The target was a 4'-phosphopantetheinyl transferase superfamily protein from Mycobacterium.

Target sequence: MVGRSGAVRSVGIDAEPHDVLPNGVLDAISLPAERAELSRSMPAGLHWDRILFCAKEATYKAWFPLTERWLGFEDAHITFDADASGMTGRFRSRILIDPSALSGPPLTTLSGRWSVERGLVLTAIVL

Starting binder sequence: MFRFTTSLSEEELEELMDTPEFDEFLREIARLFSSSGRFSAEDIEELKRLFDELVEKFEERRR

Folding the sequences together gives this model.
């Protein structure tokens, strides 16, 4: 059947305290490349481990309503850009497993916003 | 978190994320989370209403 208006889309959102992750958690939720990229590029004073975790959570929350499949932490490679303030920016989640959705186009790369303010990390994906 | 329907392209959705309305949406997320440290079902419904409104406004501008 062709001609239905619009596509089913998703919004994934996460909010976290802006503070370090507990010991061992960063290794459990990140890829080596992500750790290397963030340790080089994030300004001092940001807890990039928490920011990465927040982005991974938003990714899953956007992904699941459209796929109904598990997405492990290792199944997405997240990259970040910062705006001039260094406290906000964009991120992209590149999906590393079968990107097929229940309907509509495959979910190969997801785009989102991140921000740090007033002690909180926020991430949001519109997919 | 929640689903929505749109005819906007992926590129147009990225543009939507750069609008002042989307900045306001992010501020509402922070406000709702700050009150209790979680999102209630009511909070999620409110966020969905706000998001639907910003999509509608964005779509109207593009006609």
């Amino acid at each position: 059947m062709v001609g239905r208006s619009g596509a089913v889309r998703s919004v994934g959102i996460d909010a976290e305290p802006h503070d370090v992750l507990p010991n061992g958690v960063l290794d459990a939720i990140s890829l080596p490349a992500e750790r290397a990229e963030l340790s080089r590029s994030m300004p001092a004073g940001l807890h990039w481990d928490r920011i990465l975790f927040c982005a991974k959570e938003a990714t899953y929350k956007a992904w699941f309503p459209l796929t109904e499949r598990w997405l492990g932490f290792e199944d997405a490679h997240i990259t970040f850009d910062a705006d001039a303030s260094g406290m906000t920016g964009r991120f992209r989640s590149r999906i590393l497993i079968d990107p097929s959705a229940l309907s509509g186009p495959p979910l190969t790369t997801l785009s989102g916003r991140w921000s740090v303010e007033r002690g909180l990390v926020l991430t949001a994906i519109v997919l | 978190m929640f689903r929505f329907t749109t005819s906007l392209s992926e590129e147009e959705l990225e543009e939507l994320m750069d609008t002042p309305e989307f900045d306001e949406f992010l501020r509402e997320i922070a406000r709702l989370f700050s009150s209790s440290g979680r999102f209630s079902a009511e909070d999620i419904e409110e966020l969905k209403r706000l998001f639907d409104e910003l999509v509608e406004k964005f779509e109207e501008r593009r006609r």

Every structure and binding outcome described here was predicted by computation, and none was measured.

## Round 1: T6V and D23Q

Once T6V and D23Q were introduced into the starting binder, its predicted interaction with the target weakened sharply, and no reliable complex emerged. T6, on the binder's strand, had formed a backbone hydrogen bond with target A7, while D23 in helix 2 had formed a salt bridge with target R113. Valine can make the same backbone bond, but neutral glutamine cannot make a salt bridge, so the lost charge was a plausible cause. The starting design remained the current lead.

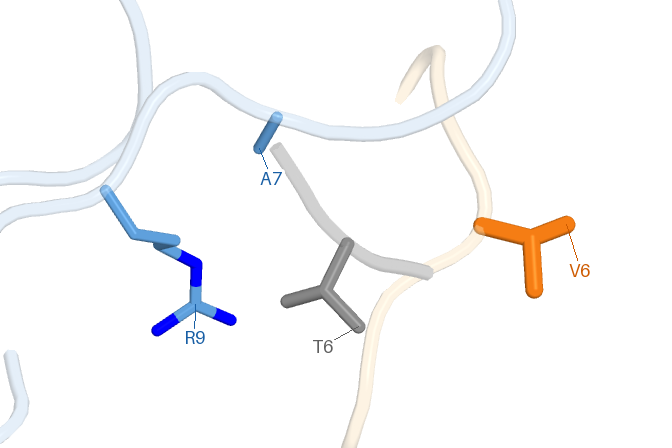
T6V near target A7 and R9, with the variant laid onto the earlier pose; in the close-ups, old side chains are gray, new ones orange and target residues blue. Throughout, dashed lines are the polar contacts of just the one model drawn; the discussion ignores those that don't recur across predictions.

## Round 2: F2Y and R3A

With F2Y and R3A engineered into the binder's strand, the target was predicted to find it a looser partner. F2 had paired with the backbone of target V11 and rested against its side chain, and R3 had lain against target V8 and P65. Neither replacement kept a stable contact. The binder shifted and its F4 lost hold of target R9 and S10, suggesting that the strand had peeled away. Both changes were dropped.

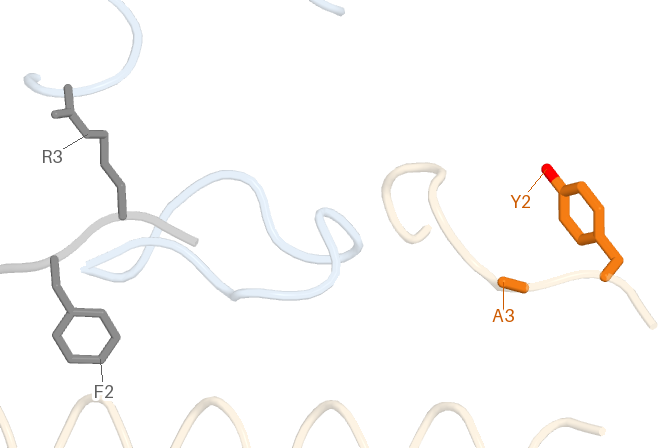
R3A and F2Y, with the old binder laid onto the new pose and no target residue close enough to draw.

## Round 3: F4H and S7P

Per the model, F4H and S7P together probably left affinity about the same. Binder F4 had hydrogen-bonded to the backbone of target R9 and lain across R9, S10, V11 and V126, whereas the more polar histidine only grazed S5. In the shifted pose, however, the binder's P7 met target R9, L8 paired with A7, and L13 reached L127. These gains may have offset the losses along the strand. The current lead was retained.

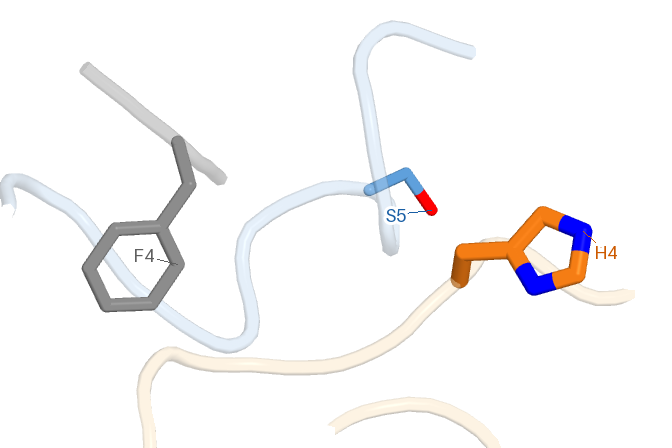
F4H near target S5, with the old binder laid onto the new pose.

## Round 4: T5N, D18N, L26T and S34A

Under T5N, D18N, L26T and S34A, predicted affinity fell steeply, leaving no dependable pose. Binder T5 had touched target G6, and S34 had only brushed L120. D18 in helix 1 had formed a salt bridge with target R90, and L26 in helix 2 had rested on R113. Removing that charge and shortening that nonpolar side chain could each have loosened the helices' grip. None of the changes was kept.

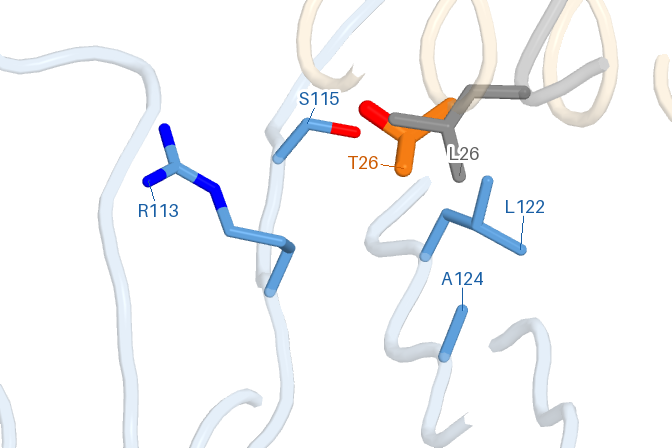
L26T with target R113, S115, L122 and A124.

## Round 5: M1S, L13R, D23H and F33K

With M1S, L13R, D23H and F33K, modelled binding suffered, and the variant was set aside. Binder M1 had hydrogen-bonded with target V11 and K61 and touched I13, but serine held no lasting contact. H23 lost the salt bridge to target R113. The binder's R13 kept its contact with target V126 and added a hydrogen bond to that backbone, while K33 still lay against A15 and L120, although a charge suits such nonpolar neighbours poorly. The pose shifted and further strand contacts disappeared.

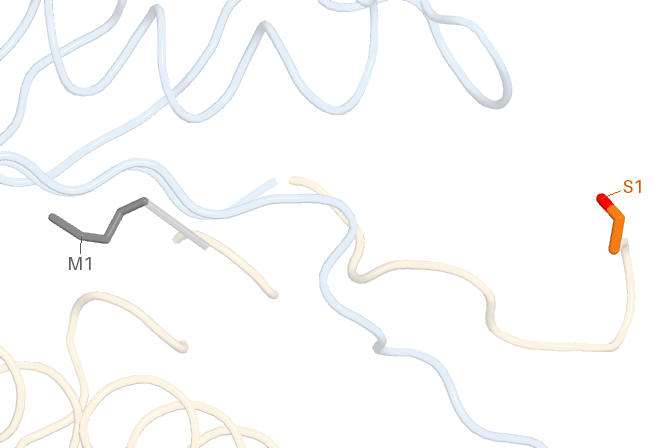
M1S, with the old binder laid onto the new pose and no target residue within drawing range.

## Round 6: F4Y, S7A, L8M and E14V

The F4Y, S7A, L8M and E14V variant was expected to bind less tightly than the current lead. In a shifted pose, binder Y4 lost the contacts of F4, position 7 remained marginal, and M8 paired with the backbone of target A7 instead of bonding to R9. Binder E14 had formed a salt bridge with target R92 and hydrogen bonds with R90 and S111. Valine's small nonpolar side chain could replace none of this, which may have contributed to the decline. The changes were discarded.

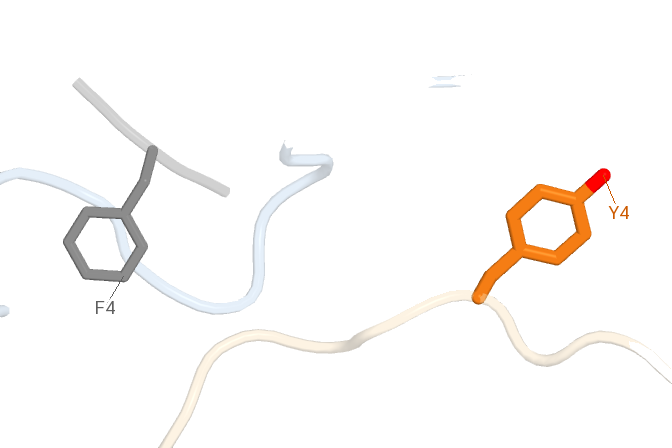
F4Y, with the old binder laid onto the new pose and no target residue near enough to show.

## Round 7: M1L, F25R, A30L and F51Y

Once M1L, F25R, A30L and F51Y were introduced, the predicted interaction became far weaker, with no credible pose. All four binder positions had touched nonpolar target residues: M1 and F25 met I13, A30 met L122, and F51 in helix 3 met V11 and V126. A buried charge at 25, extra bulk at 30 or a hydroxyl at 51 could each have disturbed this surface. The current lead stood.

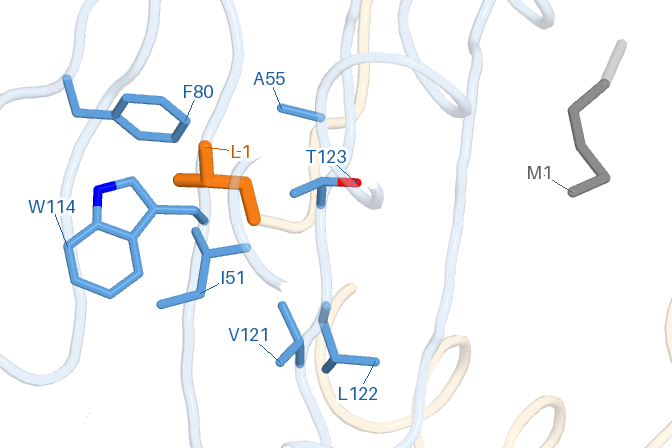
M1L with target residues including I51, A55, F80 and W114, the variant laid onto the earlier pose.

## Round 8: S9Q and F33E

With S9Q and F33E engineered in, the binder was predicted to be a much looser partner and could not be placed reliably. Its loop residue S9 had hardly touched target R9, whereas F33 in helix 2 had covered target A15 and L120. Placing a carboxylate against that hydrophobic patch was the likelier problem. Neither change went forward.

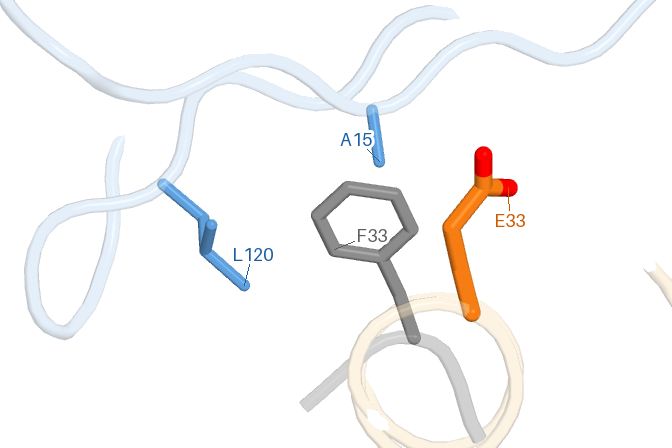
F33E with target A15 and L120.

## Round 9: F4Y and I29M

Per the model, F4Y and I29M probably boosted affinity. Binder I29 in helix 2 had touched target I13 alone, while the longer, flexible methionine reached both I13 and L122. As the pose shifted, the binder's F22 gained target A124 and its L13 gained L127. Y4 again had no stable contact, and F2 lost target V11. Better helix packing seemed to outweigh a looser strand, although neither change was tested alone. This variant became the current lead.

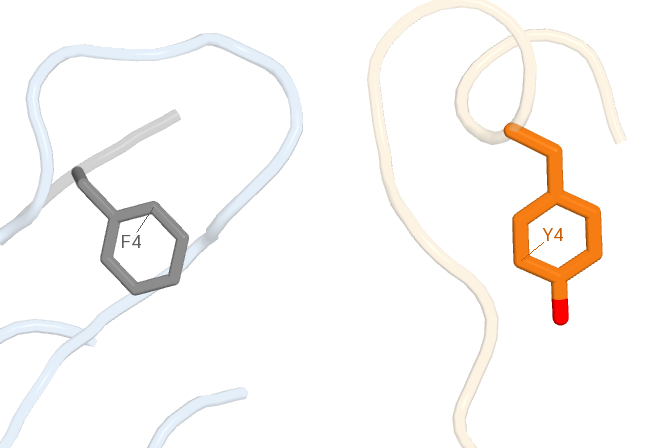
F4Y, with the old binder laid onto the new pose and no target residue close enough to appear.

## Round 10: R3L, T5R, E10Q and D18E

Under R3L, T5R, E10Q and D18E, predicted affinity went up. Binder positions 3 and 5 had lacked stable contacts in the current lead. Now L3 nestled against target V8, S10 and P65, and R5 touched V8 and hydrogen-bonded to the G6 backbone. Binder Q10 bonded to target R9, where E10 had only skimmed R92 and S111. The longer E18 kept the salt bridge with target R90 and also lay against it.

The pose shifted again, with binder F2 regaining its backbone pairing to target V11. The gain plausibly came from reseating the strand while keeping M29 engaged. All four changes joined F4Y and I29M in the current lead.

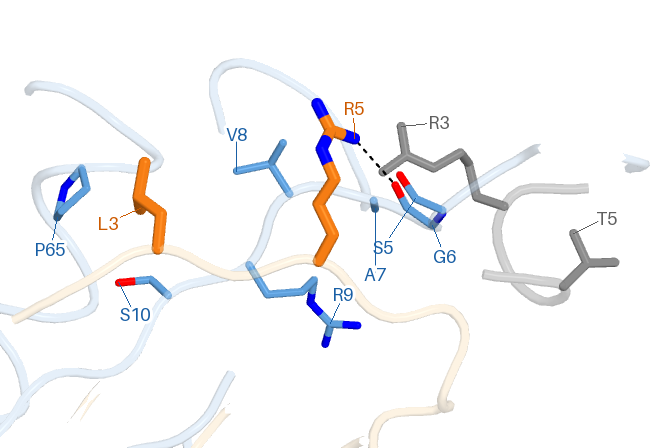
T5R and R3L beside target residues S5 through S10 and P65, with the old binder laid onto the new pose.

## Round 11: L8F and F22M

With L8F and F22M, modelled binding suffered. Binder L8 had made a backbone hydrogen bond to target R9, but F8 made no lasting contact. The ring of binder F22 had lain on target R113 and V126, whereas methionine only grazed R113 and A124, suggesting that a broad aromatic face filled this site better. Binder M1 and L3 also left target P65. Both changes were rejected.

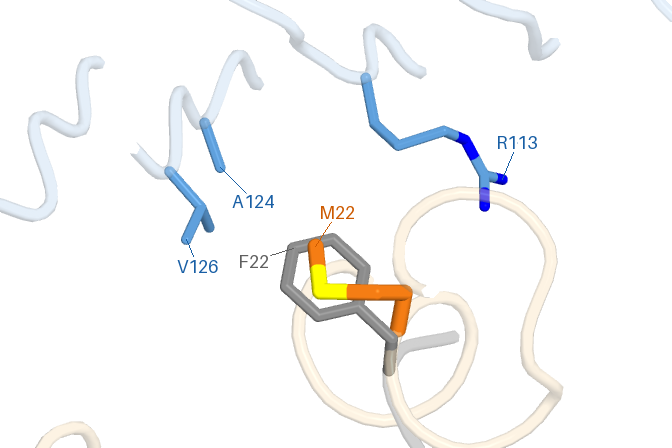
F22M with target R113, A124 and V126.

## Round 12: L26Y and M29G

The L26Y and M29G variant was expected to bind far less tightly than the current lead, and it yielded no trustworthy pose. Binder L26 had rested on target R113, and M29 had spanned I13 and L122. Tyrosine may have crowded the first site, while glycine removed the side chain from the second and tends to destabilize helices. The current lead was unchanged.

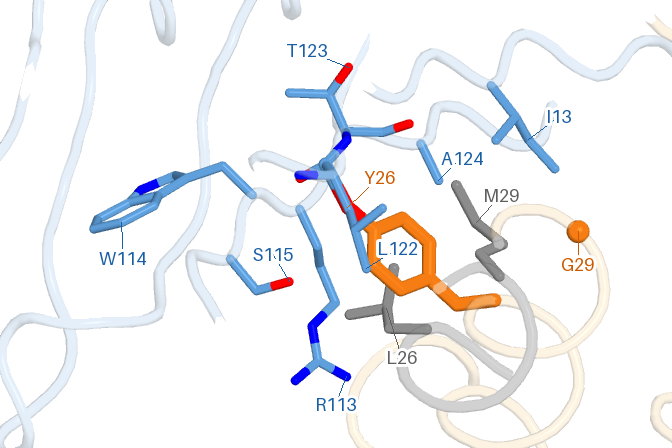
L26Y and M29G with target residues including I13, R113, L122 and A124.

## Round 13: F2L and A30T

Once F2L and A30T were introduced, the predicted interaction weakened greatly. Binder L2 preserved both the backbone bond and the side-chain contact with target V11. A30 had fitted against target E117 and L122, but the larger, branched threonine touched R118 instead, and binder M1 lost target P65. A tight space at position 30 would fit this result and round 7, although these modest contact changes did not fully explain so large a drop. Neither change was kept.

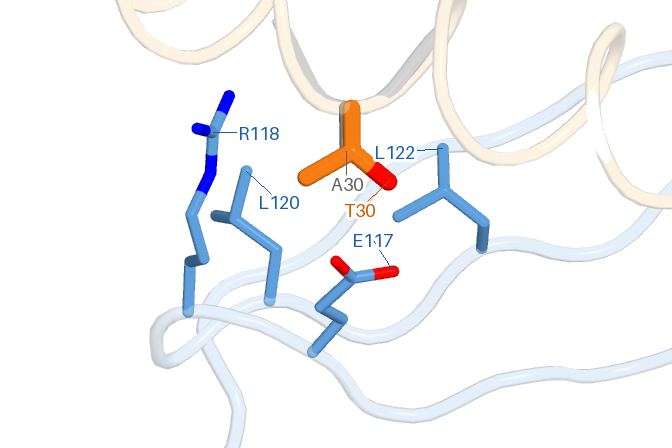
A30T with target E117, R118, L120 and L122.

## Round 14: L3T and F51I

With L3T and F51I engineered in, the target was predicted to find the binder a looser partner. Threonine at binder position 3, shorter and more polar than leucine, lost target V8, S10 and P65. Binder I51 kept target V126 but exchanged V11 for V8. The pose shifted, and binder M1 and F2 lost their contacts with target K61 and the V11 backbone. Less nonpolar bulk may have let the strand lift. The current lead stayed.

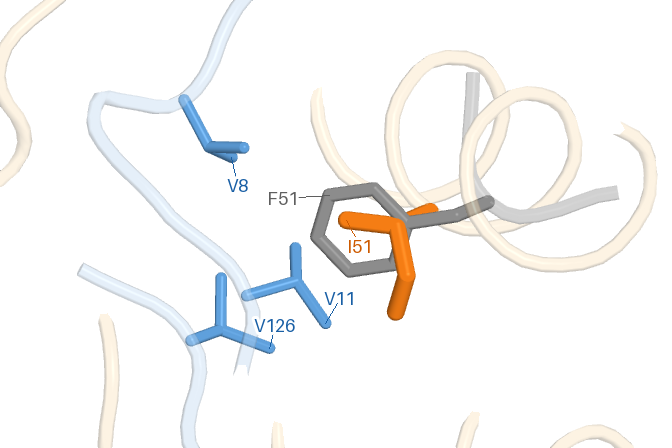
F51I with target V8, V11 and V126.

## Round 15: M1Y and L47V

Per the model, M1Y and L47V probably lowered affinity a great deal. Binder Y1 touched target K61 and P65 as methionine had, and V47 in helix 3, like leucine, only brushed target I13. Nearby, binder L3 lost target P65 and R5 lost V8, while other minor contacts came and went. The contacts did not explain the size of the loss. Both changes were dropped.

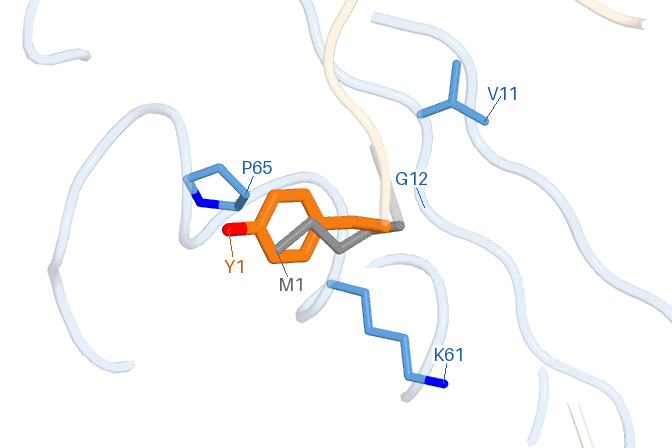
M1Y with target V11, G12, K61 and P65.

## Round 16: E14G, E18Q, L26R and F33V

Under E14G, E18Q, L26R and F33V, predicted affinity plunged, and no reliable complex formed. The first two changes removed the binder carboxylates paired with target R92 and R90. L26R put a positive charge where leucine had met target R113, and F33V shrank the cover over target A15 and L120. Lost attraction, added repulsion and poorer packing could all have contributed. The variant was abandoned.

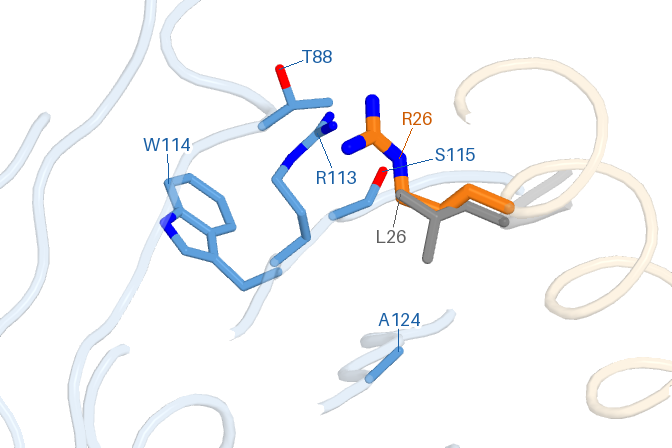
L26R with target T88, R113, W114, S115 and A124, the variant laid onto the earlier pose.

## Round 17: M1E, E14R, F22N and L47M

With M1E, E14R, F22N and L47M, modelled binding suffered severely, without a dependable pose. E14R reversed the binder's charge opposite target R92, probably turning attraction into repulsion. M1E and F22N put polar groups where nonpolar side chains had met target K61 and P65, and R113 and V126, respectively. Binder L47 had scarcely touched target I13. None of the changes was retained.

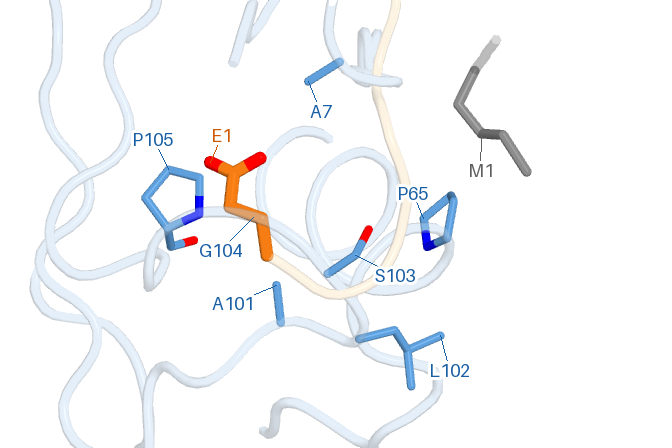
M1E with target A7, P65 and A101 through P105, the variant laid onto the earlier pose.

## Round 18: Y4F, R5T, Q10E and M29I

The Y4F, R5T, Q10E and M29I variant was expected to bind much less tightly than the current lead, and it gave no credible pose. In the current lead, binder Y4 lay across target R9 to V11 and V126 and hydrogen-bonded to the L127 backbone, presumably through the hydroxyl that phenylalanine lacks. Binder R5 and Q10 bonded to target G6 and R9, and M29 reached L122.

All four changes restored starting residues, leaving only R3L and D18E. That pair was therefore insufficient alone, and its value appeared to depend on the other changes. The reversions were not adopted.

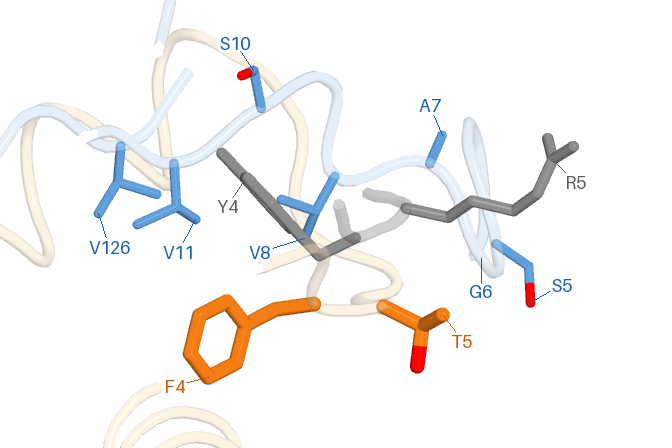
Y4F and R5T with target S5, G6, A7, V8, S10, V11 and V126.

## The resulting design

The best design was the one from round 10, carrying R3L, F4Y, T5R, E10Q, D18E and I29M. It was predicted to bind better than the starting binder, with a confidently modelled interface.

Final binder sequence: MFLYRTSLSQEELEELMETPEFDEFLREMARLFSSSGRFSAEDIEELKRLFDELVEKFEERRR

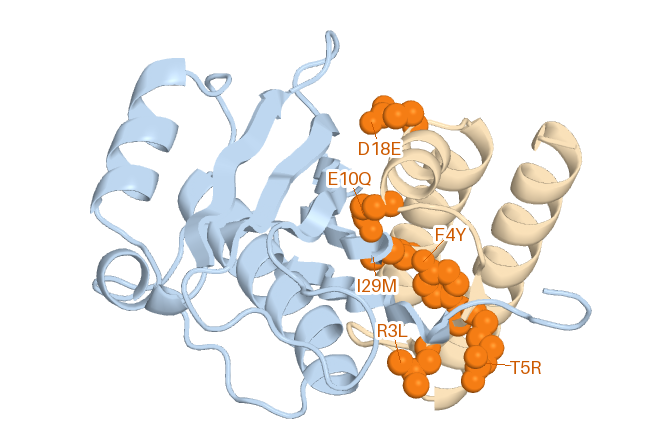
The whole final complex, with the target pale blue, the binder pale orange and side chains that differ from the start as orange spheres.

## What the target favored

Because every round combined changes, preferences at single positions remained inferences. The predictions favored a binder strand paired through F2, Y4 and T6 with the backbone of target V11, R9 and A7. Nonpolar M1 and L3 covered target P65, while Y4, R5 and Q10 added hydrogen bonds to target L127, G6 and R9.

They also favored hydrophobic side chains over the target's exposed sheet. Binder L13, M17, F22 and F51 surrounded target V126, and L26 lay along R113. A long, flexible M29 spanned target I13 and L122, a small A30 fitted beside L122, and aromatic F33 and F39 covered A15 with L120 and I13, respectively. Beside this patch, acidic residues at binder positions 14, 18 and 23 paired with target R92, R90 and R113.

The predictions argued against neutralizing or reversing those charges, placing charged groups on the hydrophobic face, shrinking F22, M29, F33 or F51, and enlarging A30. Every variant that replaced M1 or L26 also fared worse. Some loosening of the strand was tolerated when contacts were gained elsewhere, but the best predicted binding came with the strand and helices engaged together.